Changes to a minibinder designed against a Microbacteriaceae acyl-CoA thioesterase

An arginine, with its long, positively charged side chain, stands at one end of a loop that borders the site examined here. The target is an acyl-CoA thioesterase from Microbacteriaceae, possibly a single domain of it, and the rest of the site comprises a largely nonpolar strand surface and a short, glycine-rich loop. Every structure and every binding outcome described here is a computational prediction, not a measurement.

Target sequence: MARAHVEIELRWGDQDAYGHINNVAFARYLEEARVRLFWLGTAREQTGLEGYFRSDDPAGPKMLVAAQHIEFLRVLEYSEHPITIAMWIGKLGGSSIEVHYEVIDGSTTAENGEARVVARAITTVVIVNGETMQPQRLDSEGRKIAKQWSDDPLKLGR

Starting binder, 90 residues: SKSPVSYPTMLLFHQRMVDLFDEAAKKGKPLTRKDMEDLVKDFFKDDKEAYDIVYDIMFGLGGGKEFDPSSDEDKFWDLLSAVFSEVLSQ

Here is the predicted structure of the unmutated complex.
């Protein structure tokens, strides 16, 4: 049950005409979380996937986003308090990773201790060979690292 | 349609086929032509042009035989790579 967490600061310009964070901005927040945790290694938590995907080998494994689903559960208002994105691997395939997210509004304290989840999402990432750009098998090293950040999948939609 | 099958679509299709092979392996059963036909039909159910192209290429390149998951993993991955390349070159 290892879910990684990253704090993302909201931008004033992300608001819509109603003063709510625009739905389009959520895709950018999800991308930022994924980049910090899986690519650049700039998040506080170090997942190990950043080293795996930033190999100097031109044929090394690369992540490509093939699909994304976002469900909006609550309106998110602008706040100077950052949001928290919980991110984990909900399904580990032979050449693919499903990244699952909860977007958490940390600007208020829930009396019952429950997180204020404002959105949930799944990003389907396919692992490709950097030279051929064809899907390739996630090898045993990559699979071992990915399993450390695996947890129960979200159920989105009906 | 200006493009029969896009690169992102083929990424997802490839992923679904790998899942199907892995499911057969977990059950200790062969992956049959019908299993693969059913997946192609379901995945491309809303795009007849893509369906026709992928069906013809996949079952013309070797998807017409069943695969034993215990011994044919490399052969199956070779088929999927060939299908991927051929479909995208249309």
């Amino acid at each position: 049950m290892a879910r990684a967490h990253v704090e993302i600061e909201l931008r004033w310009g992300d608001q819509d005409a109603y003063g709510h964070i625009n739905n389009v901005a959520f895709a950018r927040y999800l991308e930022e979380a994924r980049v910090r945790l899986f690519w650049l290694g700039t998040a506080r938590e170090q997942t190990g996937l950043e080293g795996y995907f930033r190999s100097d080998d031109p044929a090394g494994p690369k992540m490509l986003v093939a699909a994304q689903h976002i469900e909006f559960l609550r309106v998110l208002e602008y706040s100077e308090h950052p949001i928290t994105i919980a991110m984990w691997i909900g399904k580990l395939g032979g050449s693919s990773i499903e990244v699952h997210y909860e977007v958490i509004d940390g600007s208020t304290t829930a009396e019952n201790g429950e997180a204020r989840v404002v959105a949930r999402a799944i990003t389907t990432v396919v692992i490709v060979n950097g030279e051929t750009m064809q899907p390739q098998r996630l090898d045993s090293e990559g699979r071992k690292i990915a399993k450390q950040w695996s947890d129960d999948p979200l159920k989105l939609g009906r | 349609s200006k493009s029969p099958v896009s690169y992102p679509t083929m990424l997802l299709f490839h992923q679904r086929m790998v899942d199907l092979f892995d499911e057969a392996a977990k059950k200790g059963k062969p992956l049959t032509r019908k299993d693969m036909e059913d997946l192609v039909k379901d995945f491309f159910k809303d795009d007849k042009e893509a369906y026709d192209i992928v069906y013809d290429i996949m079952f013309g390149l070797g998807g017409g035989k069943e695969f034993d998951p215990s011994s044919d993993e490399d052969k199956f991955w070779d088929l999927l790579s060939a299908v991927f390349s051929e479909v995208l070159s249309q």

The binder meets the target through helices 1 and 4. Helix 1 lies across the strands, including the target's L64, A66 and V126, while helix 4 follows the target loop from Q134 to R137. All changes are in the binder. Each trial is compared with the parent sequence, meaning the best design up to that point.

Trial 1. Y7D+H14L+D19W+F84L alters both interface helices. In helix 1, Y7 rests against the target's L64 and M133 and hydrogen-bonds to the M133 backbone, H14 touches P135, and D19 forms a salt bridge with K91. In helix 4, F84 covers Q134 and P135. Predicted affinity decreases sharply, and no reliable binding pose emerges. A carboxylate beside nonpolar L64 is a plausible liability, but the changes cannot be judged separately.

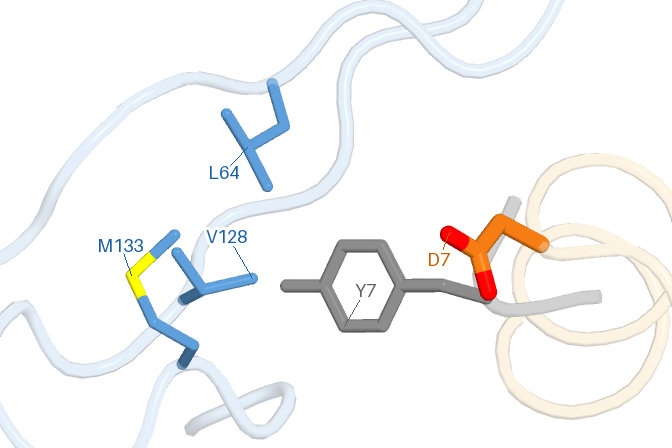
Y7D near the target's L64, V128 and M133, with the variant laid onto the parent's pose, the old side chain in gray, the new one in orange and target residues in blue. Only one of the repeated predictions is pictured each time, with dashes for its possible hydrogen bonds; a bond that most other predictions lack is treated as absent in the text.

Trial 2. S81A removes the hydroxyl from a helix 4 serine that only grazes the target's Q134. The change is predicted to be tolerated, and the parent sequence stands. Alanine makes the same glancing contact, suggesting that the hydroxyl contributes little in this design.

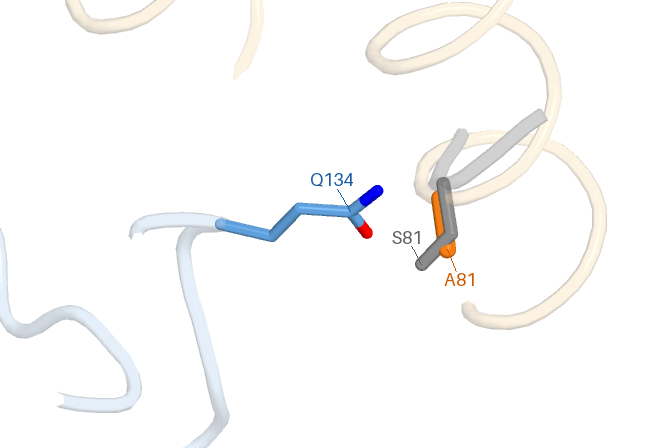
S81A beside the target's Q134.

Trial 3. D74N neutralizes a helix 4 aspartate that forms a salt bridge with the target's R137. Predicted affinity is essentially unchanged, and D74 is kept. Asparagine hydrogen-bonds to R137 instead, so a neutral polar partner appears sufficient here, perhaps because the binder's E73 still supplies a negative charge.

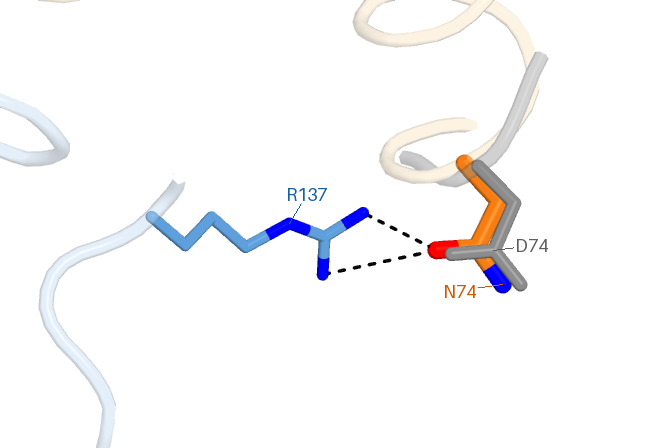
D74N beside the target's R137.

Trial 4. Y7W+L12V+D19E+D74N enlarges the ring that meets the target's L64 and M133 and shortens L12, which lies against A66, A67 and T124. It also alters the acidic partners of K91 and R137. The combination is predicted to be severely damaging, leaving the binder without a dependable placement. Since D74N alone is tolerated, the helix 1 changes are the likelier cause, although none is isolated.

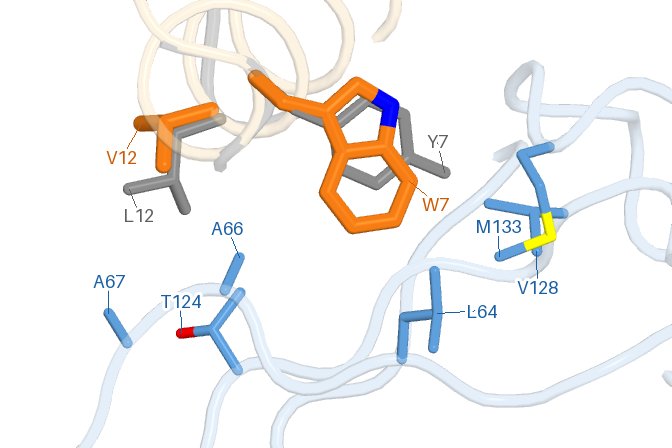
Y7W and L12V with the target's L64, A66, A67, T124 and M133.

Trial 5. In L11K+D22Y+E73K+D74P, lysine replaces a helix 1 leucine nestled among the target's L64, A66, V126 and P135. D22 only brushes G94, while E73 and D74 pair with R137. Predicted affinity decreases greatly, and the complex cannot be modelled with confidence. Burying a charge, facing arginine with lysine and placing proline in a helix could each contribute.

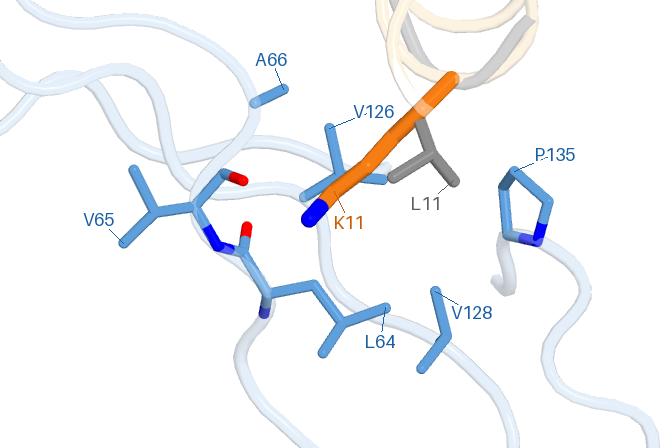
L11K, laid onto the parent's pose, among the target's L64, A66, V126 and P135.

Trial 6. W77Y substitutes a smaller aromatic for the helix 4 tryptophan that spans the target's G94, S95, Q136 and R137. This is predicted to be damaging, and W77 stays. Tyrosine reaches only G94 and R137. The binder's H14 gains a hydrogen bond to S95 and Q15 meets T124, but L11 loses P135 and E73 loses its salt bridge to R137. The broad indole probably bridges the target's loops in a way that a single ring cannot.

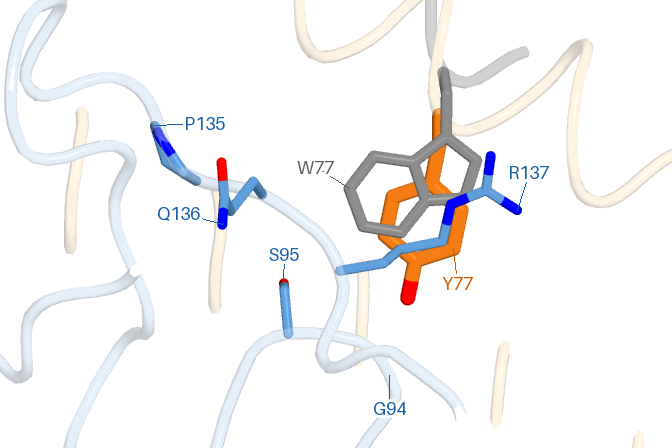
W77Y with the target's G94, S95, Q136 and R137.

Trial 7. L12F+D19G+E73R+D74K enlarges the residue lying on the target's A66, A67 and T124, removes the side chain paired with K91, and reverses the charges paired with R137. The result is a large decrease in predicted affinity, with no trustworthy pose. Repulsion from R137 is a reasonable suspect, as are crowding by phenylalanine and a helix weakened by glycine.

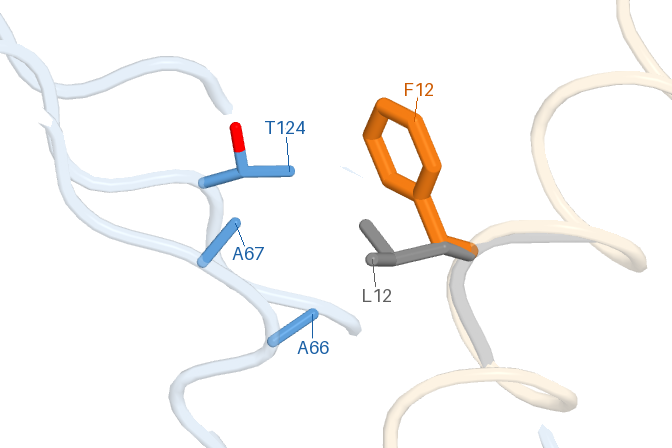
L12F beside the target's A66, A67 and T124.

Trial 8. P8N replaces a helix 1 proline that makes only faint contact with the target's A66. Predicted affinity increases, and this variant becomes the parent sequence. Asparagine settles against A66 and hydrogen-bonds to its backbone. A short amide can engage exposed backbone groups of a strand, as the proline ring cannot, which may explain the gain.

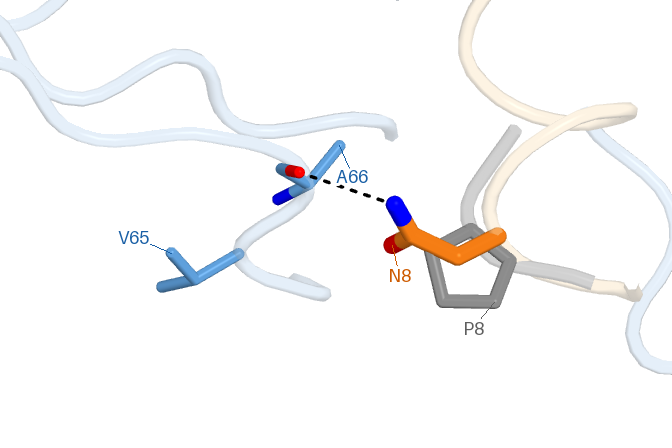
P8N next to the target's V65 and A66.

Trial 9. Y7L exchanges the tyrosine that contacts the target's L64 and M133, including the M133 backbone, for an aliphatic residue. Predicted affinity decreases, so Y7 is retained. Leucine scarcely reaches L64 and no longer engages M133. The binder's L12 picks up A67, but N8 loses its hydrogen bond to A66. Hydrophobicity alone seems insufficient at a position where tyrosine offers both reach and a hydroxyl.

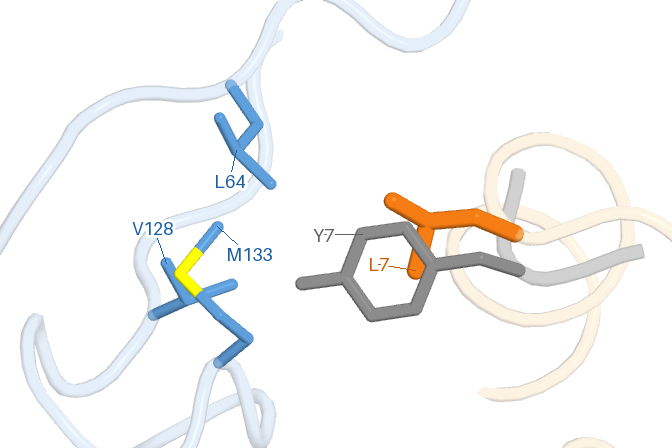
Y7L near the target's L64, V128 and M133.

Trial 10. E73Y puts an aromatic ring in place of the glutamate that forms a salt bridge with the target's R137. The change is predicted to be damaging and is not carried forward. Tyrosine lies against the arginine, but this contact apparently does not repay the lost charge pair. Taken with trial 3, this suggests that E73 is the more important of the neighboring acids.

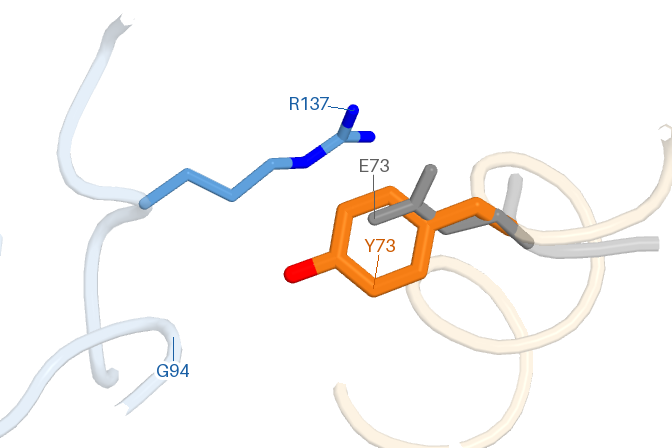
E73Y with the target's G94 and R137.

Trial 11. Y7F+N8D+L11F+H14G falls entirely within helix 1. In the parent sequence, Y7 and N8 hydrogen-bond to the target backbone at M133 and A66, L11 contacts L64, V126 and P135, and H14 also touches P135. Predicted affinity decreases steeply, and no convincing complex forms in the model. The loss of hydrogen-bond donors at 7 and 8, added bulk at 11 and a flexible glycine at 14 are all possible causes.

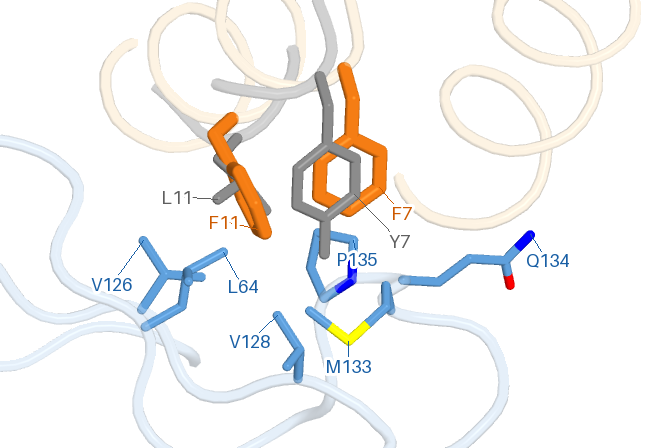
L11F and Y7F with the target's L64, V126, M133 and P135.

Trial 12. Q15V replaces a helix 1 glutamine that, in the parent sequence, only skims the target's K91 and S96. It is predicted to be advantageous and joins P8N in the new parent sequence. Valine fits against S96 and V126, and the binder's S81 gains a hydrogen bond to Q134. A compact nonpolar group probably suits this strand surface better than a long polar one.

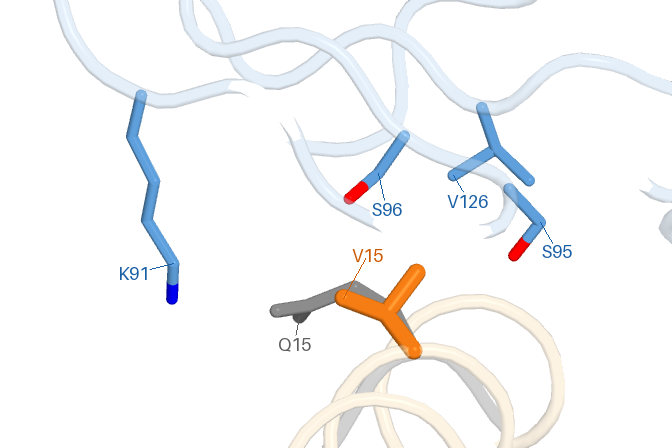
Q15V among the target's K91, S95, S96 and V126.

Trial 13. S85K lengthens a helix 4 residue that hydrogen-bonds to the target's Q134. Predicted affinity stays about the same, and the serine is kept. Lysine makes only marginal contact with Q134, and the bond from the binder's S81 disappears too. These polar contacts therefore appear to add little.

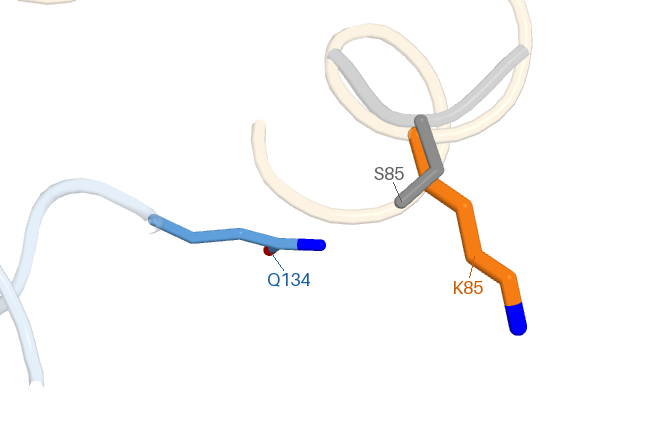
S85K beside the target's Q134.

Trial 14. V15I+V18L+E73D+F84Y is chemically conservative. V15 contacts the target's S96 and V126, V18 sits on G94, E73 pairs with R137, and F84 covers Q134 and P135. The set is predicted to be strongly damaging and is discarded. Each new residue keeps its predecessor's partners, and Y84 adds a hydrogen bond to the M133 backbone, while the binder's S81 loses its bond to Q134. These contacts do not explain so large a decrease.

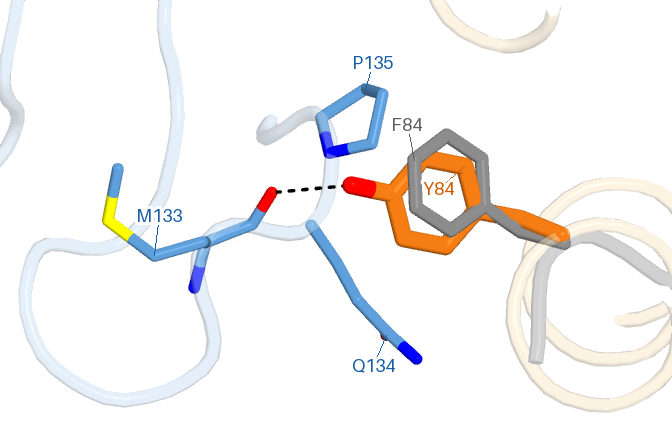
F84Y with the target's M133, Q134 and P135.

Trial 15. I53A trims a helix 3 residue that has no persistent contact with the target. The change is predicted to be tolerated, with no gain over the parent sequence, which is retained. Alanine likewise stays clear of the target, consistent with the neutral result.

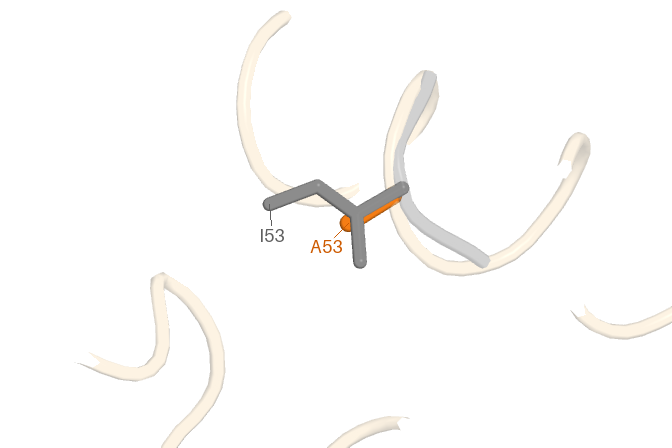
I53A, with no target residue close enough to be drawn.

Trial 16. V15A+G62A+D72E+S89N shrinks the valine lying against the target's S96 and V126. It also changes G62 in helix 3 and D72 and S89 in helix 4, none of which consistently touches the target. Predicted affinity increases, and all four changes enter the parent sequence. A15 lightly contacts S95, S96 and V126, and the other new residues remain outside the interface. The binder's D19 trades its salt bridge with K91 for a hydrogen bond to the G94 backbone, and D22 pairs with R137 as D74 lets go. Y7 no longer leans on M133 but keeps its backbone hydrogen bond. A smaller residue at 15 may let helix 1 settle differently, and alanine at 62 may stabilize helix 3, but no single change can be credited.

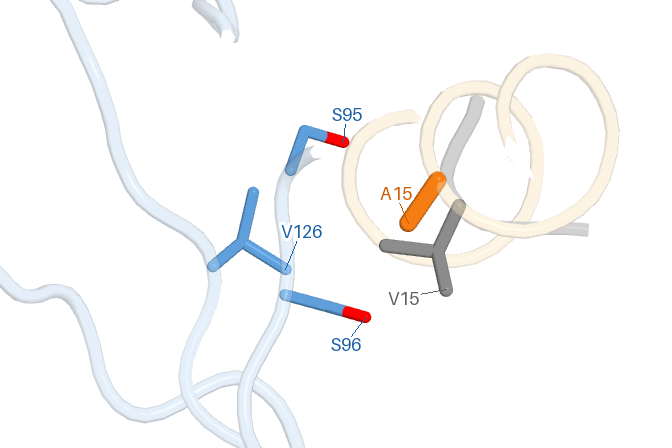
V15A near the target's S95, S96 and V126.

Trial 17. N8F+L11Y+V18E+D19Y alters the face of helix 1. N8 now simply rests on the target's A66, L11 sits among L64, A66, V126 and P135, V18 touches G94, and D19 bonds to the G94 backbone. A large decrease in predicted affinity follows, and the parent sequence stands. F8 meets L64, while Y11 contacts L64, V126, V128 and P135 and bonds to the M133 backbone. E18 hydrogen-bonds along G94, S95 and S96, and Y19 lies against K91. However, the binder's Y7 loses L64 and M133, and D22 loses R137. The new rings may displace Y7, and burying E18 may cost more than its bonds return.

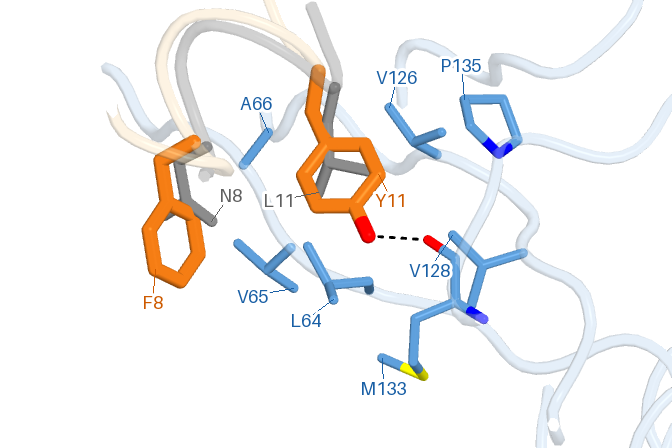
L11Y and N8F with the target's L64, A66, V126, V128, M133 and P135.

The best design overall comes from trial 16 and differs from the start by P8N+Q15A+G62A+D72E+S89N. Its predicted affinity is far higher than that of the starting binder, and its interface is modelled with confidence.

Final binder: SKSPVSYNTMLLFHARMVDLFDEAAKKGKPLTRKDMEDLVKDFFKDDKEAYDIVYDIMFGLAGGKEFDPSSEEDKFWDLLSAVFSEVLNQ

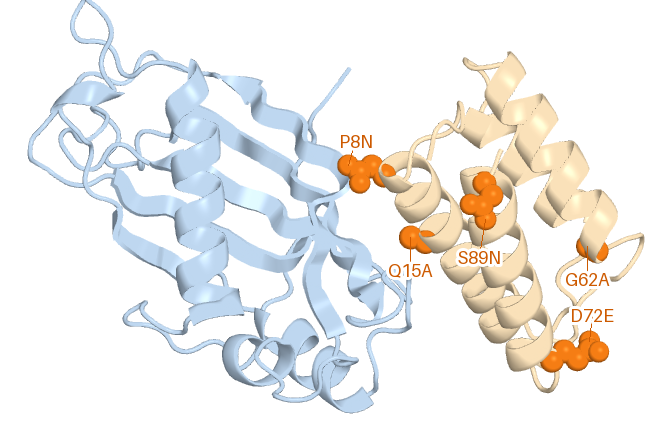
The final complex, with the target in pale blue, the binder in pale orange and side chains that differ from the start as orange spheres.

Against this target, the predictions favor a closely fitted helix 1. Tyrosine at binder position 7 covers the target's L64 and bonds to the M133 backbone, and asparagine at 8 sits against A66. Leucines at 11 and 12 occupy the nonpolar strand surface, although they were only ever changed alongside other residues. Position 15 favors a small nonpolar side chain, valine or, in the final combination, alanine. Around the target's R137, the predictions favor tryptophan at binder position 77 and glutamate at 73, with D22 adding a salt bridge in the final model. H14 and F84 cover the target's P135, while V18 and D19 meet G94, though none was tested alone. Binder positions 53, 74, 81 and 85 each tolerate the single substitution tried.

The predictions argue against leucine at 7 and tyrosine at 73 or 77. Less certainly, because the evidence comes from combined changes, they disfavor charge or aromatic bulk at 11, larger residues at 12 and 18, and positive charge facing R137. New contacts bring no predicted benefit in the variants where they come at the expense of those made by Y7 or W77.